The target was a WXG100 family type VII secretion target from Streptomyces.

Target sequence: MSTPAGNNGGSGGGGSSGHGGGMSPQEFRVALGELRRAIGAVRGESEHIAGLIGQVEARFQAAQTHWQSPAASTAEVMTSWFARASHDLEELLREMAHRMQTAYDNYASAEQANTTNSGG

Starting binder sequence: DELARRFRARFRAHMRGKRATLRRMFAEDDLPSDESDEPMELGLEIFSRAIDLVEADDEEDAA

This is the structural model for those sequences.
Amino acid sequence: MSTPAGNNGGSGGGGSSGHGGGMSPQEFRVALGELRRAIGAVRGESEHIAGLIGQVEARFQAAQTHWQSPAASTAEVMTSWFARASHDLEELLREMAHRMQTAYDNYASAEQANTTNSGG
Amino acid sequence: DELARRFRARFRAHMRGKRATLRRMFAEDDLPSDESDEPMELGLEIFSRAIDLVEADDEEDAA
């Protein structure tokens, strides 16, 4: 975090070593906005995928009541496999969004702490 | 961020595997095509969308 940021009289004004080789405040703010947008896209796509999963499950359930063996046995195996595969997918999507949100919150907290300290 | 890239790579590998398995199940089973094409196409779309989502997120790290 940048402590020697300004002319606000911090008493230890020795060597200016505030150059971290990192990102300017404006670039950092843009990157946070891009991360926020990506989180929204992941959540929106997750909702779309959940809708498609429901449609597929309804089709398999209908097929189980309509198809005759051996197709009915195949449909039962596919239904079970698909339910497990889709549960894994939804879990991974939720984890992805959570990891992105946590990263956003950490970066946003660091930025706000910097602003609060200077605005103080 | 490197941890997030490993998670996304694992995610992508899992979804590619599931998509391949779904294709194999439909190809190996002689199901009624008028009732099996739609769930097959929707299921493939689900995993493809998940893969594309992860790949789009990865592109910002490829620069």

All structures and effects on binding were computed, not measured, with each outcome resting on a structure prediction model's assessment of the interface.

## Variant 1: P39I

The binder mutation P39I was predicted to boost binding greatly. P39, early in the binder's second helix, lay against target R59 and F60, and isoleucine kept the same partners. Elsewhere, binder A50 met target L89, binder F26 left target F60, and binder R10 came near the like-charged target R99.

The gain may have come from restoring the backbone hydrogen bond that proline cannot donate, or from a fuller nonpolar surface against the target. This variant became the incumbent, the design on which further mutations were made.

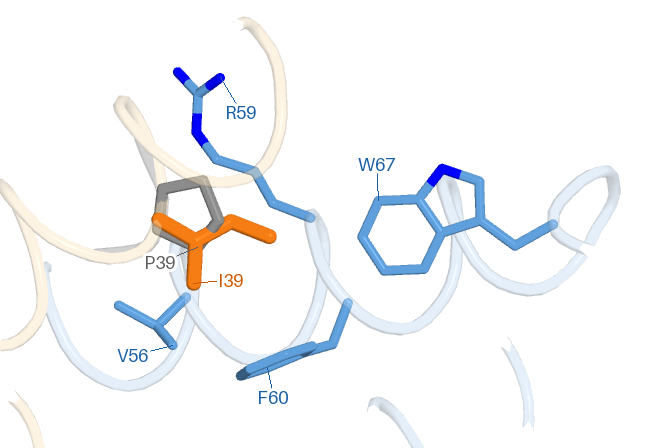
P39I beside target V56, R59, F60 and W67, with the old side chain in gray, the new one in orange and target residues in blue. The close-ups each come from a single predicted structure, whose polar contacts are dashed; only those that persist from model to model count as bonds in the text.

## Variant 2: M15E

With M15E, predicted affinity fell steeply. M15, in the binder's first helix, had rested against target L89, whereas the glutamate variant could not be placed reliably on the target. A charge beside a hydrophobic surface gives up water without finding a partner, which probably explained the loss. The incumbent kept M15.

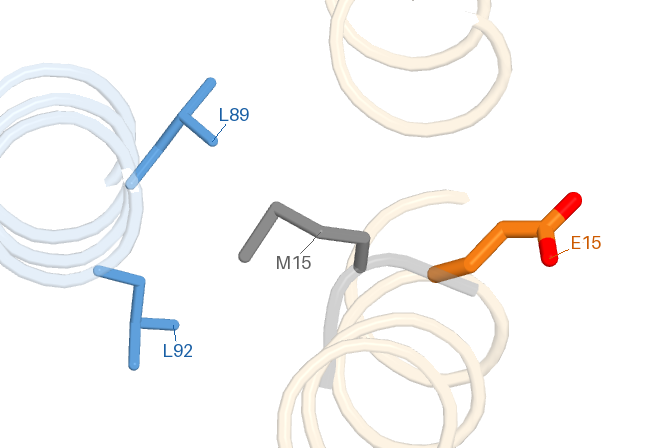
M15E laid onto the incumbent's pose, with target L89 and L92.

## Variant 3: M15Y

M15Y was predicted to bind more weakly than the incumbent. Tyrosine retained methionine's contact with target L89 and also reached L92, but binder F7 lost its hold on target L92, E95 and R99. The rigid ring seemed to fit less well than flexible methionine, making its new contact at the expense of packing farther along the helix. The mutation was dropped.

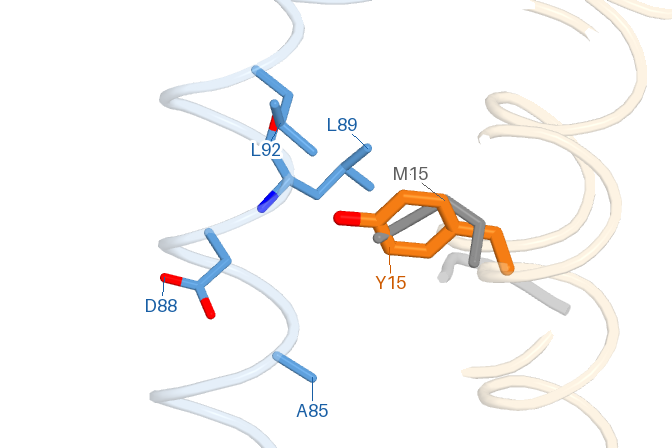
M15Y with target A85, D88, L89 and L92.

## Variant 4: F7Y

F7Y, in the first helix, was expected to hurt binding. Phenylalanine had nestled among target L92, E95, M96 and R99, while tyrosine only grazed them. Binder R49 also lost a hydrogen bond to target H48, and binder D57 parted from target M96. The two side chains differ by just a hydroxyl, so the site apparently lacked either room or a suitable partner for it. F7 stayed.

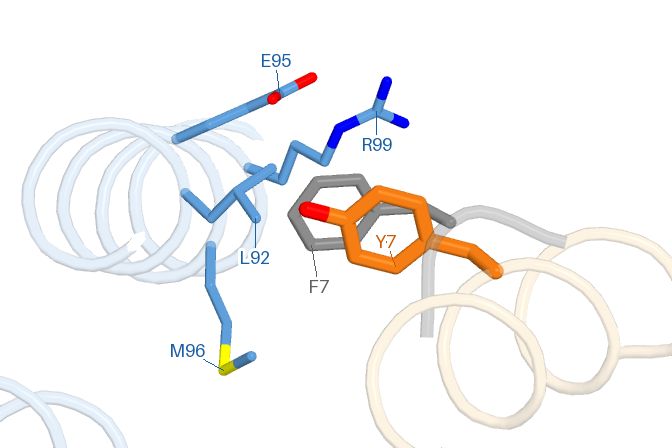
F7Y among target L92, E95, M96 and R99.

## Variant 5: L22M

L22M was predicted to be tolerated, leaving binding about the same. In the first helix, L22 had leaned on target W81. Methionine touched both W81 and F82, and binder F26 regained target F60. One nonpolar side chain seemed able to stand in for another here, but the added contacts brought no clear advantage, and the incumbent was retained.

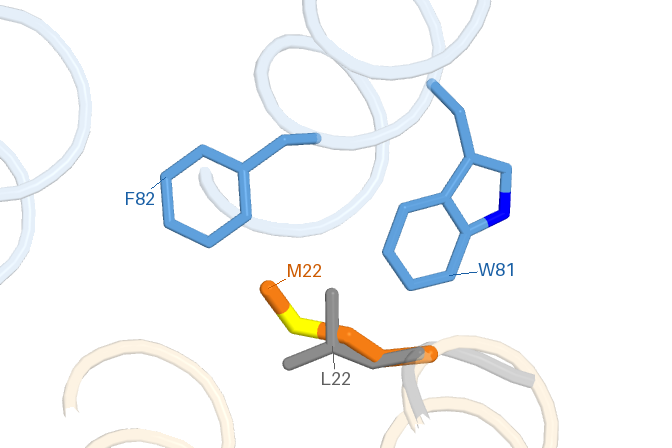
L22M next to target W81 and F82.

## Variant 6: D30S+E38Q

Predicted affinity held about level with D30S+E38Q. D30, in the loop between the binder's helices, had only brushed target P70 and T74, and serine made no lasting contact. In the second helix, the salt bridge from E38 to target R59 became a hydrogen bond from glutamine.

A neutral polar partner may therefore have been enough for that arginine, although the mutations were not examined separately. Neither was carried forward.

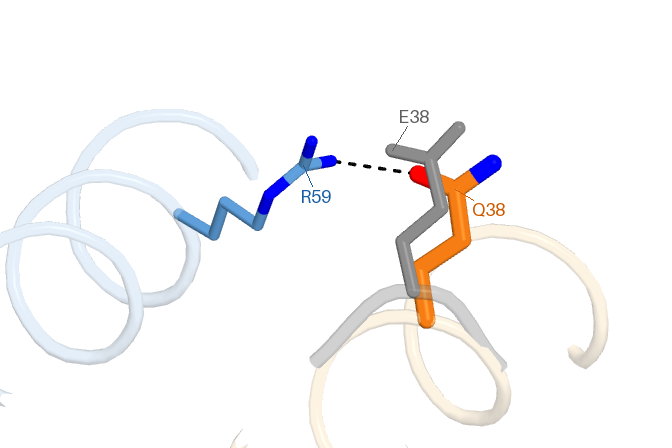
E38Q facing target R59.

## Variant 7: L3Y

L3Y made little difference to predicted binding. Near the start of the first helix, leucine and tyrosine alike made only glancing contact with target R99. Binder R10 no longer sat close to that arginine, but easing this possible repulsion gave no evident benefit. Position 3 appeared too peripheral for a larger ring to matter, and the incumbent stood.

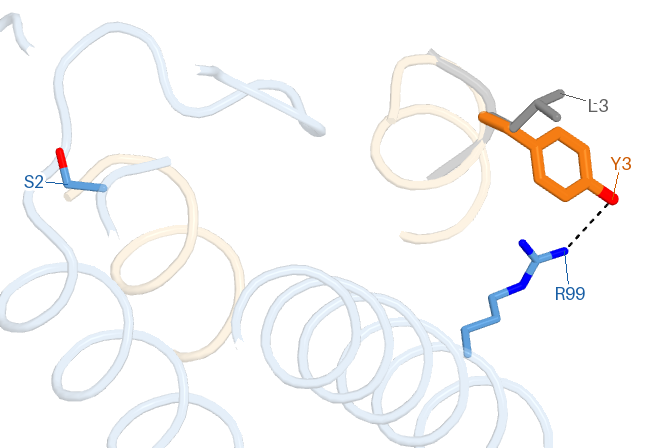
L3Y with target S2 and R99.

## Variant 8: K18P

K18P was predicted to be severely damaging to binding. K18 had stretched across target W81 and A85 and formed a salt bridge with target D88. With proline, no trustworthy arrangement of the complex emerged. Proline lacks lysine's reach and charge, and in the middle of the first helix it probably also distorted the backbone supporting neighboring interface residues. It was rejected.

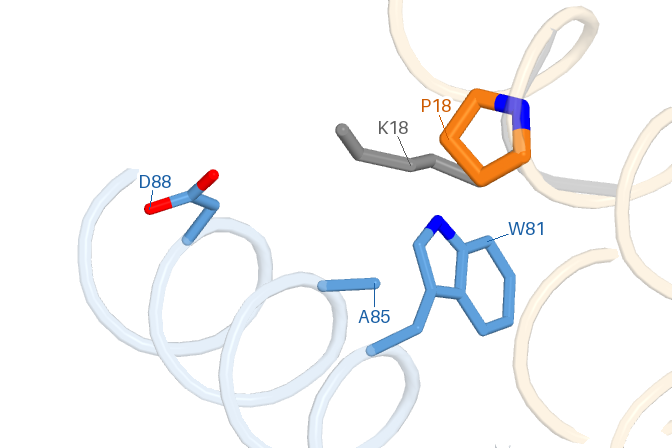
K18P with target W81, A85 and D88.

## Variant 9: L53M+D61L

Together, the second-helix mutations L53M+D61L were predicted to diminish binding. Methionine met target V42 and E45 just as leucine had, and position 61 had no consistent target partner before or after. Binder D57, lying between them, lost contact with target M96. These small shifts did not show which mutation was responsible, and the pair was set aside.

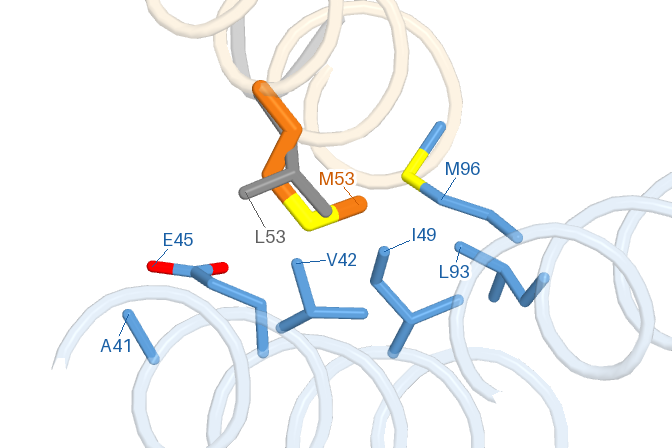
L53M with target A41, V42, E45, I49, L93 and M96.

## Variant 10: K18R+L22R

The K18R+L22R variant was predicted to bind far more weakly. Binder K18 and L22 had both bordered target W81, with the lysine also pairing with target D88. The variant's placement was too uncertain for new contacts to be read.

K18R preserved a charge, whereas L22R introduced one at a nonpolar contact, making it the likelier culprit on chemical grounds. Neither was tried alone, however, and neither was kept.

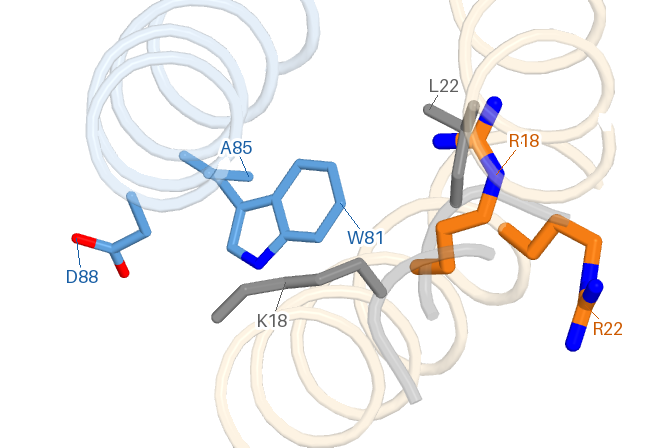
K18R+L22R laid onto the incumbent's pose, with target W81, A85 and D88.

## Variant 11: K18G

Predicted affinity fell with K18G. Glycine gave up lysine's salt bridge to target D88 and its contact with A85, keeping only a faint touch on W81. Binder F47 also came away from target A85 and L89.

Losing the long, charged side chain plausibly loosened this region, and glycine's weak preference for helices may have contributed. The penalty was smaller than with proline, which would be expected to disturb the backbone more. The incumbent kept K18.

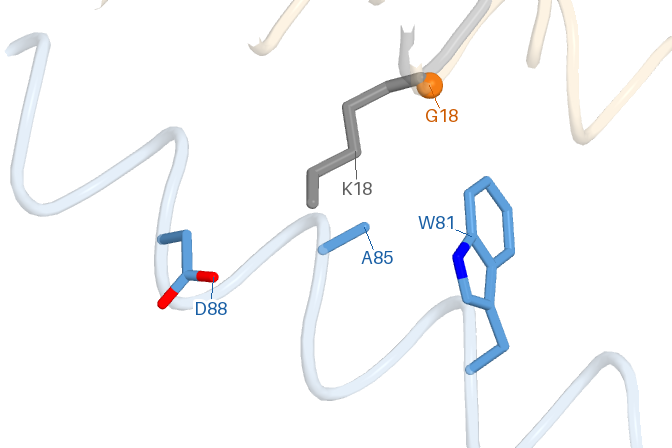
K18G beside target W81, A85 and D88.

## Variant 12: D1L

D1L was expected to hurt binding. Neither aspartate nor leucine at the binder's amino terminus engaged the target steadily, and the only other change was that binder R10 moved away from target R99. The contacts did not explain the result. Aspartate can stabilize the start of a helix, so an effect on the binder's own fold was one possibility. D1 was retained.

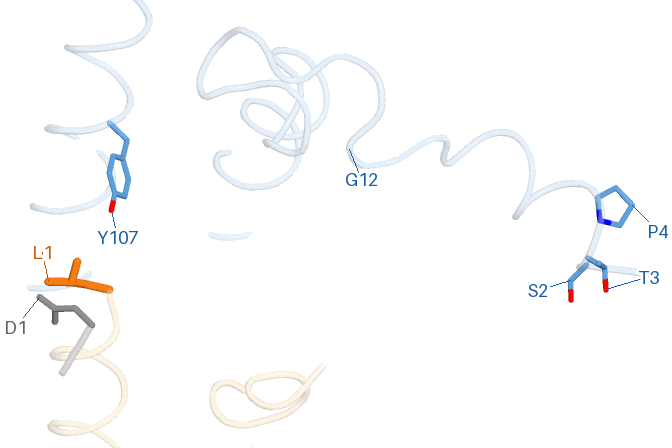
D1L with target S2, T3, P4, G12 and Y107.

## Variant 13: F11V+I39A

F11V+I39A was predicted to diminish binding sharply. In the first helix, F11 had spanned target L89, L92, L93 and M96, while valine reached only L92. Alanine at binder position 39 kept target F60 but lost R59. The salt bridge from binder K18 to target D88 also disappeared, and binder E35 shifted from target W67 to A63 as binder S36 met the tryptophan.

Shrinking a hydrophobic side chain on each helix probably left the interface underfilled, though the cost could not be divided between them. The incumbent was unchanged.

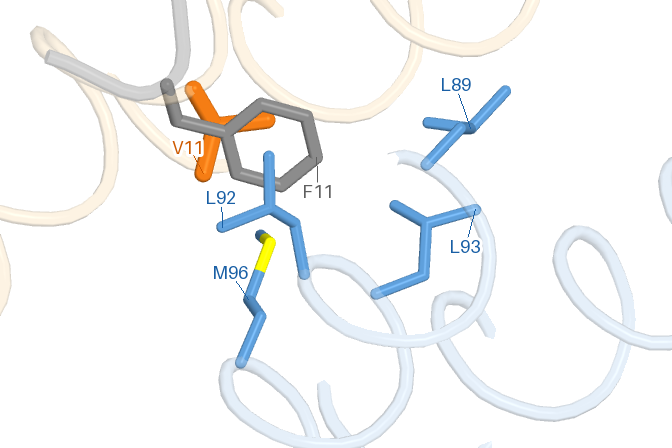
F11V opposite target L89, L92, L93 and M96.

## Variant 14: H14R+D29S

H14R+D29S was predicted to be advantageous for binding. In the first helix, H14 had scarcely reached target D88, whereas arginine formed a salt bridge with it. In the loop, D29 had sat against target T74, and serine only skimmed T74 and M78. Binder K18 also settled against target D88, and binder F26 recovered target F60.

A longer, reliably positive side chain near the target's aspartate offered a natural explanation, but the loop mutation could also have helped. Both joined P39I in the new incumbent.

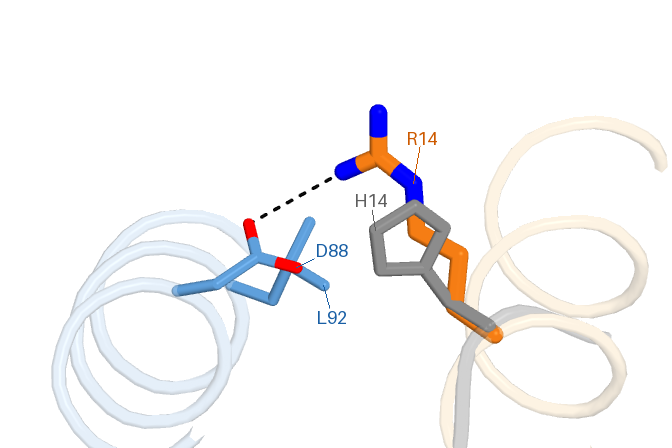
H14R with target D88 and L92.

## Variant 15: D57L

Predicted affinity rose with D57L. Late in the second helix, D57 had abutted target M96. Leucine made only light contact with target A38, V42, M96 and M100, while binder F47 lost target A85.

The contacts gave little sign of tighter packing. Because the target residues around position 57 were nonpolar, the benefit more likely came from removing a poorly placed charge, perhaps aided by leucine's preference for helices. D57L was added to the incumbent.

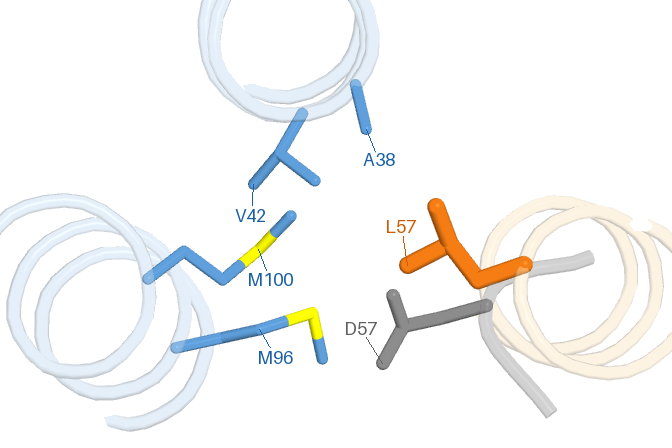
D57L near target A38, V42, M96 and M100.

## Variant 16: L53M

On its own, L53M was predicted to be tolerated, with binding essentially unchanged. Methionine kept leucine's contacts with target V42 and E45 and extended to L93 and M96, while binder A50 lost target L89, perhaps offsetting the gain.

This cast suspicion on D61L in variant 9, though the incumbent had since changed, including at nearby position 57. L53M was not adopted.

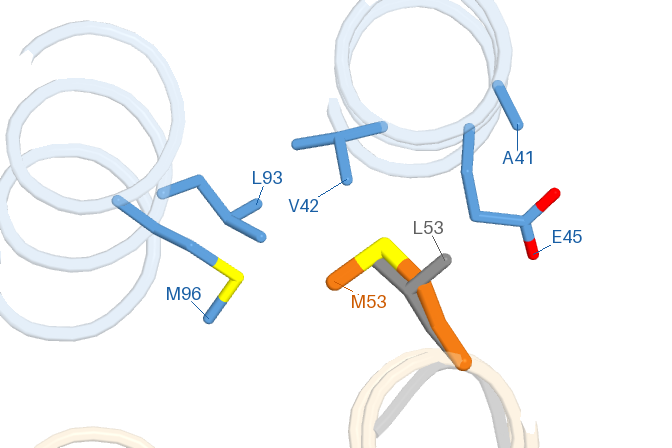
L53M with target A41, V42, E45, L93 and M96.

## The final design and what the target favored

The best design was variant 15, carrying H14R+D29S+P39I+D57L, and it was predicted to bind far more tightly than the starting binder, with a confidently modelled interface.

Final binder sequence: DELARRFRARFRARMRGKRATLRRMFAESDLPSDESDEIMELGLEIFSRAIDLVEALDEEDAA

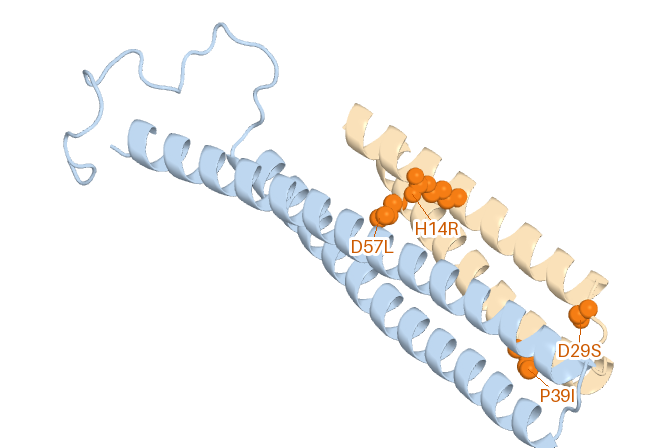
The whole final complex, with the target in pale blue, the binder in pale orange and the side chains that differ from the start as orange spheres.

The predictions favored two intact binder helices presenting nonpolar faces to the target. On the first, F7, F11 and M15 covered the target patch around L89, L92 and M96, while binder L22 and M25 flanked target W81. On the second, isoleucine was much preferred to proline at position 39, beside target R59 and F60, and leucine to aspartate at 57. Either leucine or methionine served at 22 and 53. Binder L31, I46 and F47 also made hydrophobic contacts but were never varied.

Among polar positions, the predictions favored lysine at binder position 18, paired with target D88. Arginine at 14 helped in combination with serine at 29, although its salt bridge was not among the final model's steady contacts. Glutamate or glutamine at 38 appeared adequate opposite target R59.

The changes to avoid, according to the predictions, were charges on the hydrophobic face, proline or glycine at 18, tyrosine at 7 or 15, and smaller side chains at 11 and 39 together. Leucine at the binder's ends, where it found no target partner, also appeared only in variants with weaker predicted binding.